# A nanobody against a DUF3253 domain-containing protein

Target, a DUF3253 domain-containing protein or one domain of it: MTTILHSPTLDSILMVEEALQHMNYPKKTELWKALPKKMMYQTFCLIIDYLEQSGKLLMDKDGRIVWTWNPTMIKKIQKPGVKLR

Starting nanobody (VHH): QVQLVESGGGLVQAGGSLRLSCAASGLTGTILNMGWFRQAPGKEREFVAAINSLGNTRYADSVKGRFTISRDNSKNTQYLQMNSLKPEDTAVYYCAAGVLLAGSGSRYVQYWGQGTQVTVSS

In silico complex, binder last:
Amino acid sequence: MTTILHSPTLDSILMVEEALQHMNYPKKTELWKALPKKMMYQTFCLIIDYLEQSGKLLMDKDGRIVWTWNPTMIKKIQKPGVKLR
Amino acid sequence: QVQLVESGGGLVQAGGSLRLSCAASGLTGTILNMGWFRQAPGKEREFVAAINSLGNTRYADSVKGRFTISRDNSKNTQYLQMNSLKPEDTAVYYCAAGVLLAGSGSRYVQYWGQGTQVTVSS
């Protein structure tokens, strides 16, 4: 039994992000089933792993997910001499 | 190696306040997310609050406006200020942290504390 695992597309990643932002503390499987387009579960798990390692979500021990990403926009403030790191 | 230690739990009257702390020690990486979950006896664990490395915060609807999460990155510590406490807030509160470990081959690991009891009497 062989499953070909396809790399996630940007659109598929954005789809997962969008769905998660509109759900309240879903289980991983609930989120997967609620996606507007079908996705192989292994691909979905890769996307979740990516989002976790990117600091965009936090997972509890039971596999439920909290979306934490909402970067503050500071693009209009320029400070001469600001040390970049 | 990383340990999360909660403190600040206890018994309080309804309407009262408590401040929980969660300090991370033994850290060899970057804390990306920190948060609190709670579990009352016989119930499923539920999300309470989270804060990421940029300071973005997220709260469960049941605690919005009453609880405030913050973090002090210099001490690798997060705090949960709990105001206007209700008997329904009674639970064991667990802190969690998602850490990107330093070293070759970046690894993400999520750590959990042992929990601290919060009891709100009516």

The site runs from the end of a target helix (E52 to S54), through a turn at G55, along strands carrying L58 and V66, and into the loop of T68, W69 and N70. The binder's CDR1 and CDR3 meet the helix end and L58, while its CDR2 follows the target from W67 to N70. Its framework covers a largely nonpolar patch at target Y25, L58 and V66 and forms salt bridges with target D62 and R64.

Residues are numbered sequentially along each chain, not by an antibody scheme. Every structure and binding verdict here is computed, not measured. All edits are in the binder, and each variant is compared with the working design, the best one up to that point.

## CDR2 along the target's strand

If M34Y/L54V/R58K/A102R is made, binding is predicted to be better. Binder K58 keeps the arginine's hydrogen bond to the target's W67 backbone and also lies against target V66, which plausibly suits the lysine's flexible hydrocarbon stem. In the binder, V54 touches target W69 as the leucine did, position 34 still only grazes target L58, and position 102 remains free. The V66 contact is the visible gain, but no edit is tested alone. All four enter the working design.

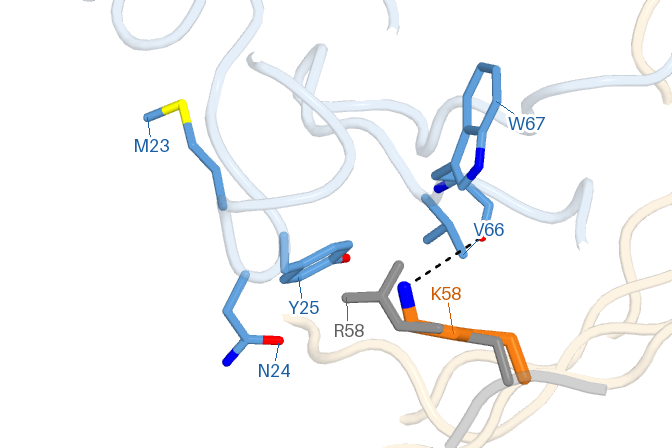
R58K near target Y25, V66 and W67, with the old side chain gray, the new one orange and target residues blue. Throughout, dashed lines are the polar contacts of just the one model drawn; the description keeps to bonds found in a majority of the models.

## CDR1 and CDR3 at the helix end

For L101R/Q110L, the predicted call is reduced binding. Binder Q110 lies against target L58 and hydrogen bonds to the target's M59 backbone. Leucine has no polar group to offer, loses both contacts and touches target D60 instead. Binder position 101 has no lasting contact in either form, so the lost hydrogen bond is the likelier cause. The pair is dropped.

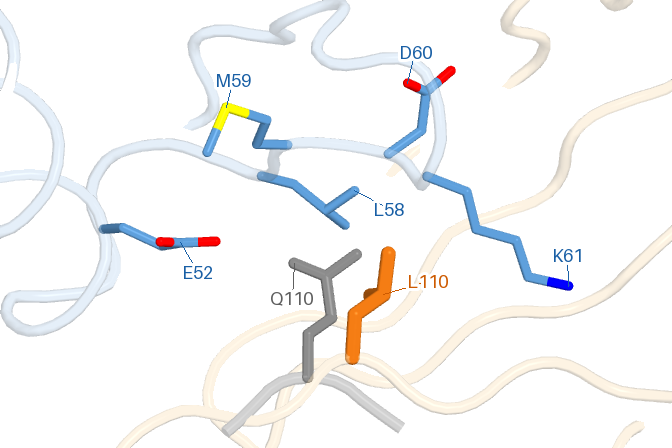
Q110L beside target L58, M59 and D60.

The computed consequence of L32F/N52D/L100T/Y108L is greatly weakened binding. In the working design, binder L32 rests on target Q53 and G55, binder Y108 covers target E52 and Q53, and binder L100 brushes that same Q53. Binder N52 hydrogen bonds to the target's T68 backbone. The variant cannot be placed reliably on the target, so its contacts are unknown. Reshaping three side chains around one glutamine may be too much, though the new aspartate could also contribute.

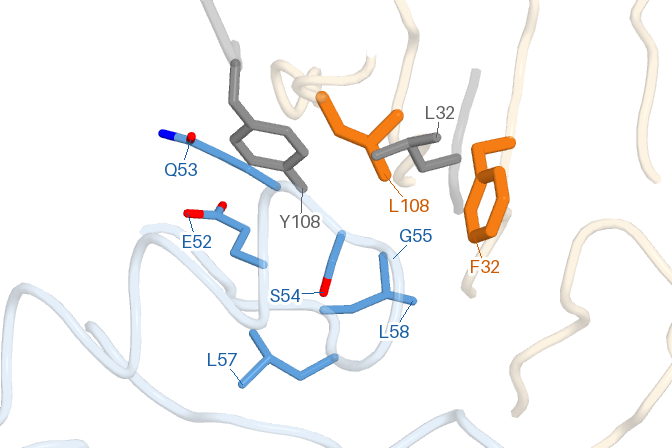
Y108L and L32F by target E52, Q53 and G55.

Y34P, compared with the working design, is predicted to reduce affinity sharply. Binder Y34 only skims target L58, yet this single edit leaves no trustworthy model of the complex. Proline restricts the backbone and lacks an amide hydrogen. It may therefore distort the binder next to its N33, which hydrogen bonds to target G55 and T68.

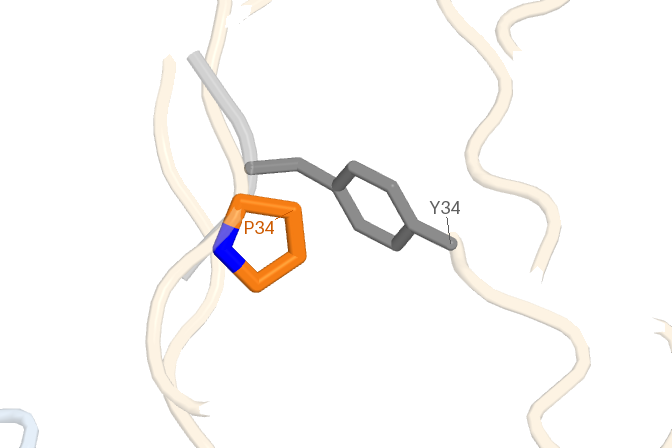
Y34P, with no target residue near enough to be drawn.

Variant L100A/Y108S has much lower predicted affinity than the working design. Binder A100 loses the leucine's faint touch on target Q53, and binder S108 scarcely reaches target E52 and Q53, which the tyrosine ring covers. Further off, binder Q110 loses its hydrogen bond to target M59, and binder R45 parts from target K61. Shrinking these side chains appears to loosen a wider stretch of the interface.

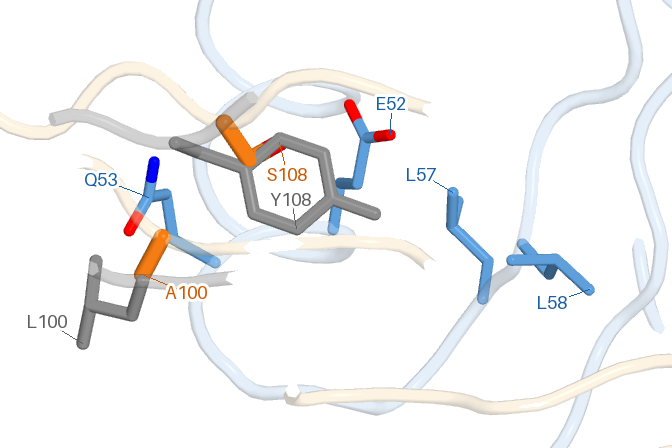
Y108S and L100A near target E52, Q53 and L58.

If Y34F/Y108R is made, binding is likely to be far poorer. The first edit removes only a hydroxyl from a marginal neighbor of target L58. The second replaces the ring over target E52 and Q53 with a flexible cation. Arginine could in principle pair with the glutamate, but no dependable arrangement emerges, suggesting that charge may be a poor substitute for the ring.

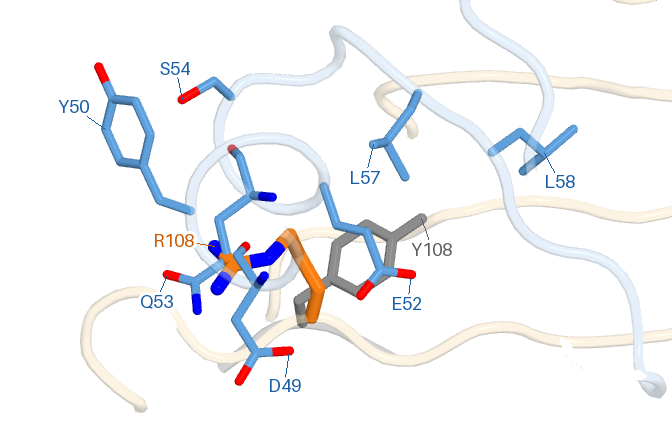
Y108R, laid onto the earlier design's pose, near target E52, Q53 and L58.

For L32D/G35Y/L100K/Y108R, the predicted call is severely reduced binding. Three uncharged binder residues around target Q53 become charged, and binder G35, just within reach of target L58, acquires a bulky ring. The binding geometry is left uncertain. Crowding and the cost of burying charges are both plausible reasons. The working design stands unchanged.

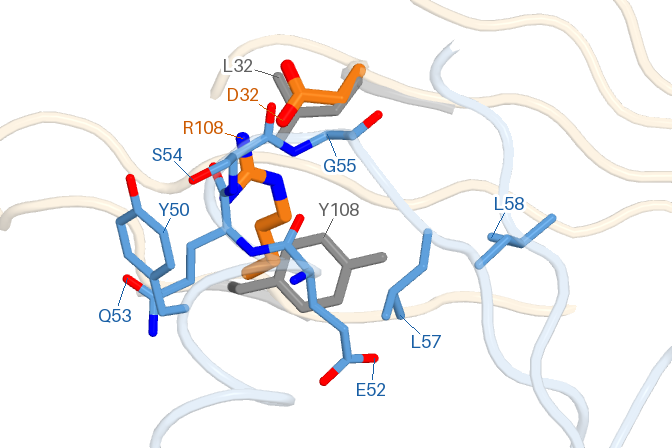
Y108R and L32D, laid onto the earlier design's pose, beside target E52, Q53 and G55.

The expected consequence of L32Y/V54D/Y108S/Q110F is much weaker binding. The edits enlarge the leucine at target G55, put a charge where valine meets target W69, strip the ring from target E52 and Q53, and remove the amide beside the target's M59 backbone. With so much disturbed and no credible complex to inspect, the loss cannot be assigned to one edit.

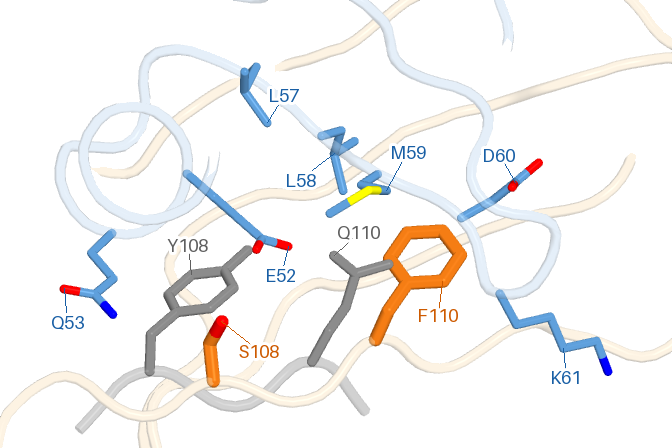
Q110F and Y108S near target E52, Q53, L58 and M59.

## CDR2 and the W69 loop

S53W, compared with the working design, is predicted to enhance affinity. The binder's serine makes no persistent contact, whereas the tryptophan lies against target S54, G55 and W69. Its broad indole seems well suited to spanning the gap between the exposed turn and the target's own tryptophan. Binder V54 also gains a contact with target I74. The edit is made alone, so the gain belongs to it, and it joins the working design.

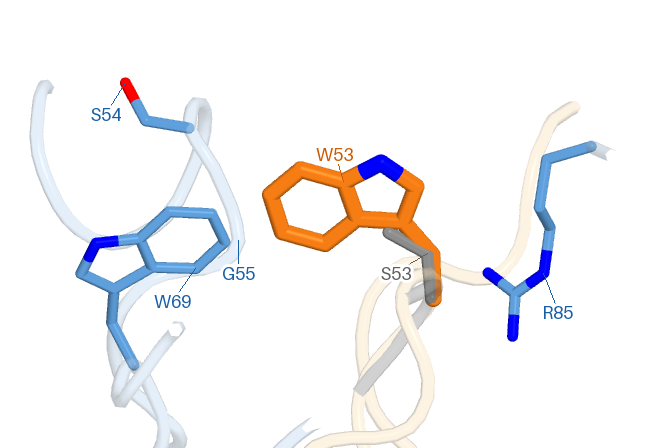
S53W beside target S54, G55 and W69, with the old binder laid onto the new pose.

Variant A50P/I51F/G55A/T57D has far lower predicted affinity. The original binder residues contribute little directly: A50 grazes target L58 and T68, G55 grazes target I77, T57 grazes target M73, and I51 makes no regular contact. The variant finds no convincing placement. Contacts do not explain so large a loss, but a proline and a bulkier inward-facing residue may deform the base of CDR2.

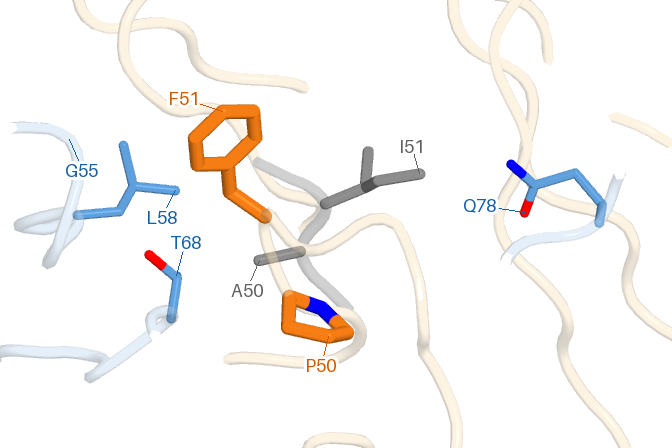
I51F and A50P, laid onto the earlier design's pose, near target G55, L58 and T68.

If N52S/G55Q/N56Q/K58V is made, binding is predicted to be much poorer. Binder S52 loses the asparagine's hydrogen bond to the target's T68 backbone, and binder V58, though touching target V66, loses the bond to target W67. Binder Q56 keeps the bond to target N70 and reaches target W69, while binder Q55 touches nothing steadily. Binder W53 slips off target S54 and G55, and binder V54 off target I74. The lost backbone bonds probably help hold CDR2 in register.

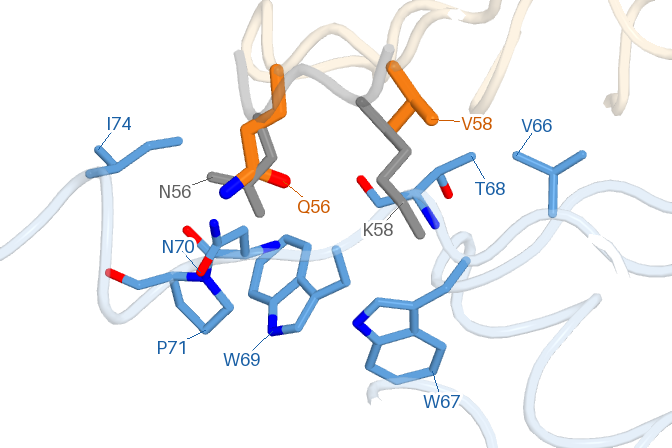
N56Q and K58V along target V66, W67, W69 and N70.

## Around target E52, Q53 and L58

For G55S/Q110K, the predicted call is enhanced binding. Binder K110 gives up the glutamine's contact with target L58 but keeps a hydrogen bond to the target's M59 backbone, and it lies against target E52 in a salt bridge. Binder Y108 now hydrogen bonds to that glutamate too. Binder S55 loses the glycine's faint contact with target I77 and adds none. The lysine, long and oppositely charged to the glutamate, is thus the likelier source of the gain. Both edits are carried forward.

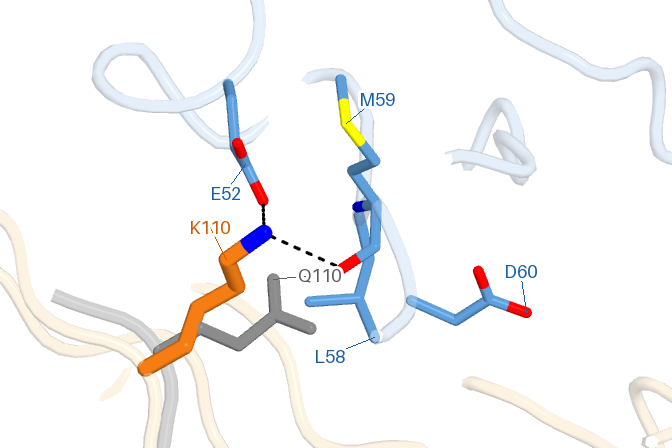
Q110K beside target E52, L58 and M59.

The modelled consequence of L32Q/Y108K is greatly weakened binding. A polar amide replaces the leucine on target Q53 and G55, and lysine replaces the tyrosine that both covers and hydrogen bonds to target E52. No reliable complex results. With binder K110 already paired to that glutamate, another cation may offer little in exchange for the lost packing.

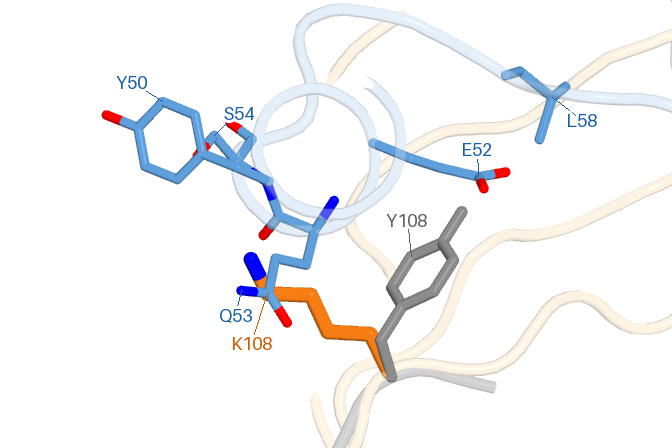
Y108K, laid onto the earlier design's pose, near target E52, Q53 and L58.

G35R/Y108F, compared with the working design, is predicted to reduce affinity steeply. Phenylalanine keeps the ring but lacks the hydroxyl for bonding to target E52, while arginine brings bulk and charge close to target L58. The variant's position on the target is unresolved. Since the arginine alone might account for this, the value of the hydroxyl remains open.

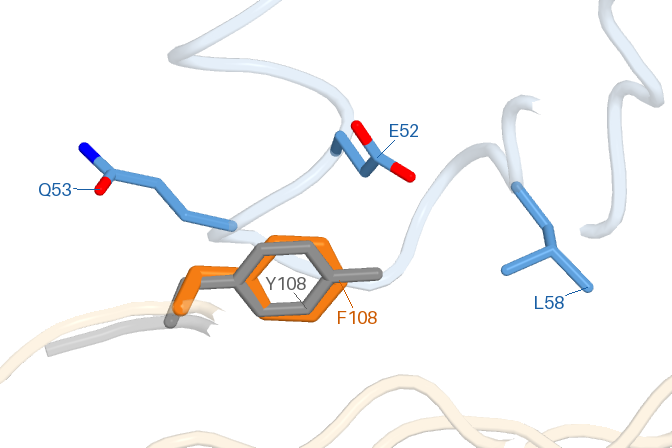
Y108F, laid onto the earlier design's pose, beside target E52, Q53 and L58.

Variant L32W/Y34A/S55V/N56D has much lower predicted affinity. Despite its size, binder W32 only brushes target Q53 and loses target G55, which binder N33 now lies against. Binder D56 preserves the asparagine's contacts with target N70, and binder positions 34 and 55 stay peripheral. Binder W53, however, loses target S54, G55 and W69 altogether. One reading is that two tryptophans cannot both fit at this turn.

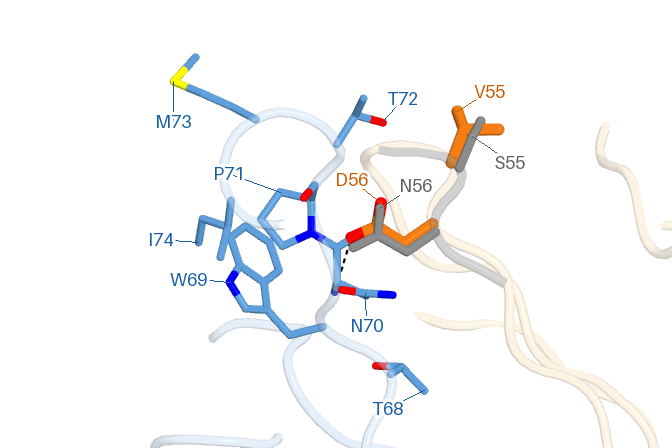
N56D and S55V near target W69, N70 and I74.

If L32F/G35D/N56D/G98L is made, binding is likely to be far poorer. Binder G35 and G98 both sit just within reach of target L58, and their replacements may crowd it. The leucine at target Q53 and G55 also grows, and the residue facing target N70 gains a charge. With no well-defined complex, these effects cannot be separated, and the variant is set aside.

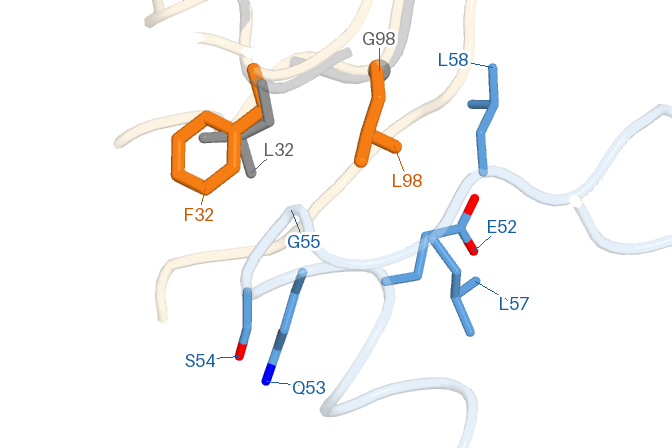
L32F and G98L, laid onto the earlier design's pose, near target Q53, G55 and L58.

## The interface as a whole

The best design overall carries M34Y/S53W/L54V/G55S/R58K/A102R/Q110K. It is predicted to bind far better than the starting nanobody, and its interface is modelled with confidence.

Final sequence: QVQLVESGGGLVQAGGSLRLSCAASGLTGTILNYGWFRQAPGKEREFVAAINWVSNTKYADSVKGRFTISRDNSKNTQYLQMNSLKPEDTAVYYCAAGVLLRGSGSRYVKYWGQGTQVTVSS

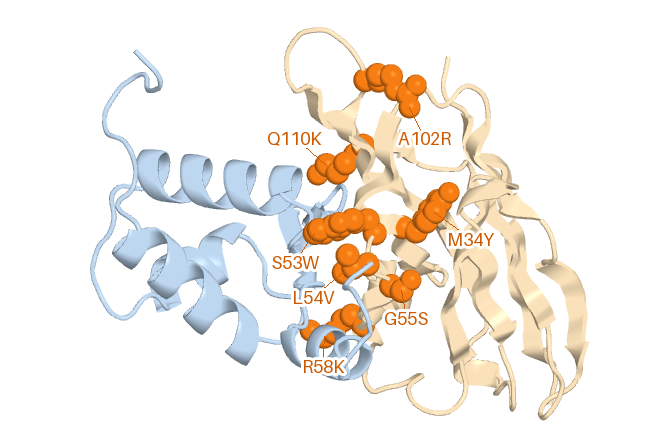
The whole final complex, with the target pale blue, the binder pale orange and side chains that differ from the start as orange spheres.

At the helix end, the predictions favor a medium-sized nonpolar residue, binder L32, on target Q53 and G55, with binder Y108 and K110 sharing target E52. Every variant replacing L32 or Y108 fares much worse, although each also carries other edits. Across target S54, G55 and W69 they favor a large aromatic, binder W53, the only gain traced to a single edit.

Along the target's backbone they favor polar partners: binder N33 for target G55, N52 for target T68, N56 for target N70, K58 for target W67 and K110 for target M59. The framework is never varied. Its F37, F47 and W112 supply aromatic packing, while its E44 and R45 pair with target R64 and D62.

The predictions argue against proline at binder position 34 and, less directly, against bulk or charge in place of binder G35 and G98, a purely nonpolar residue at 110, and edits that dislodge W53 or remove CDR2's bonds to the target backbone.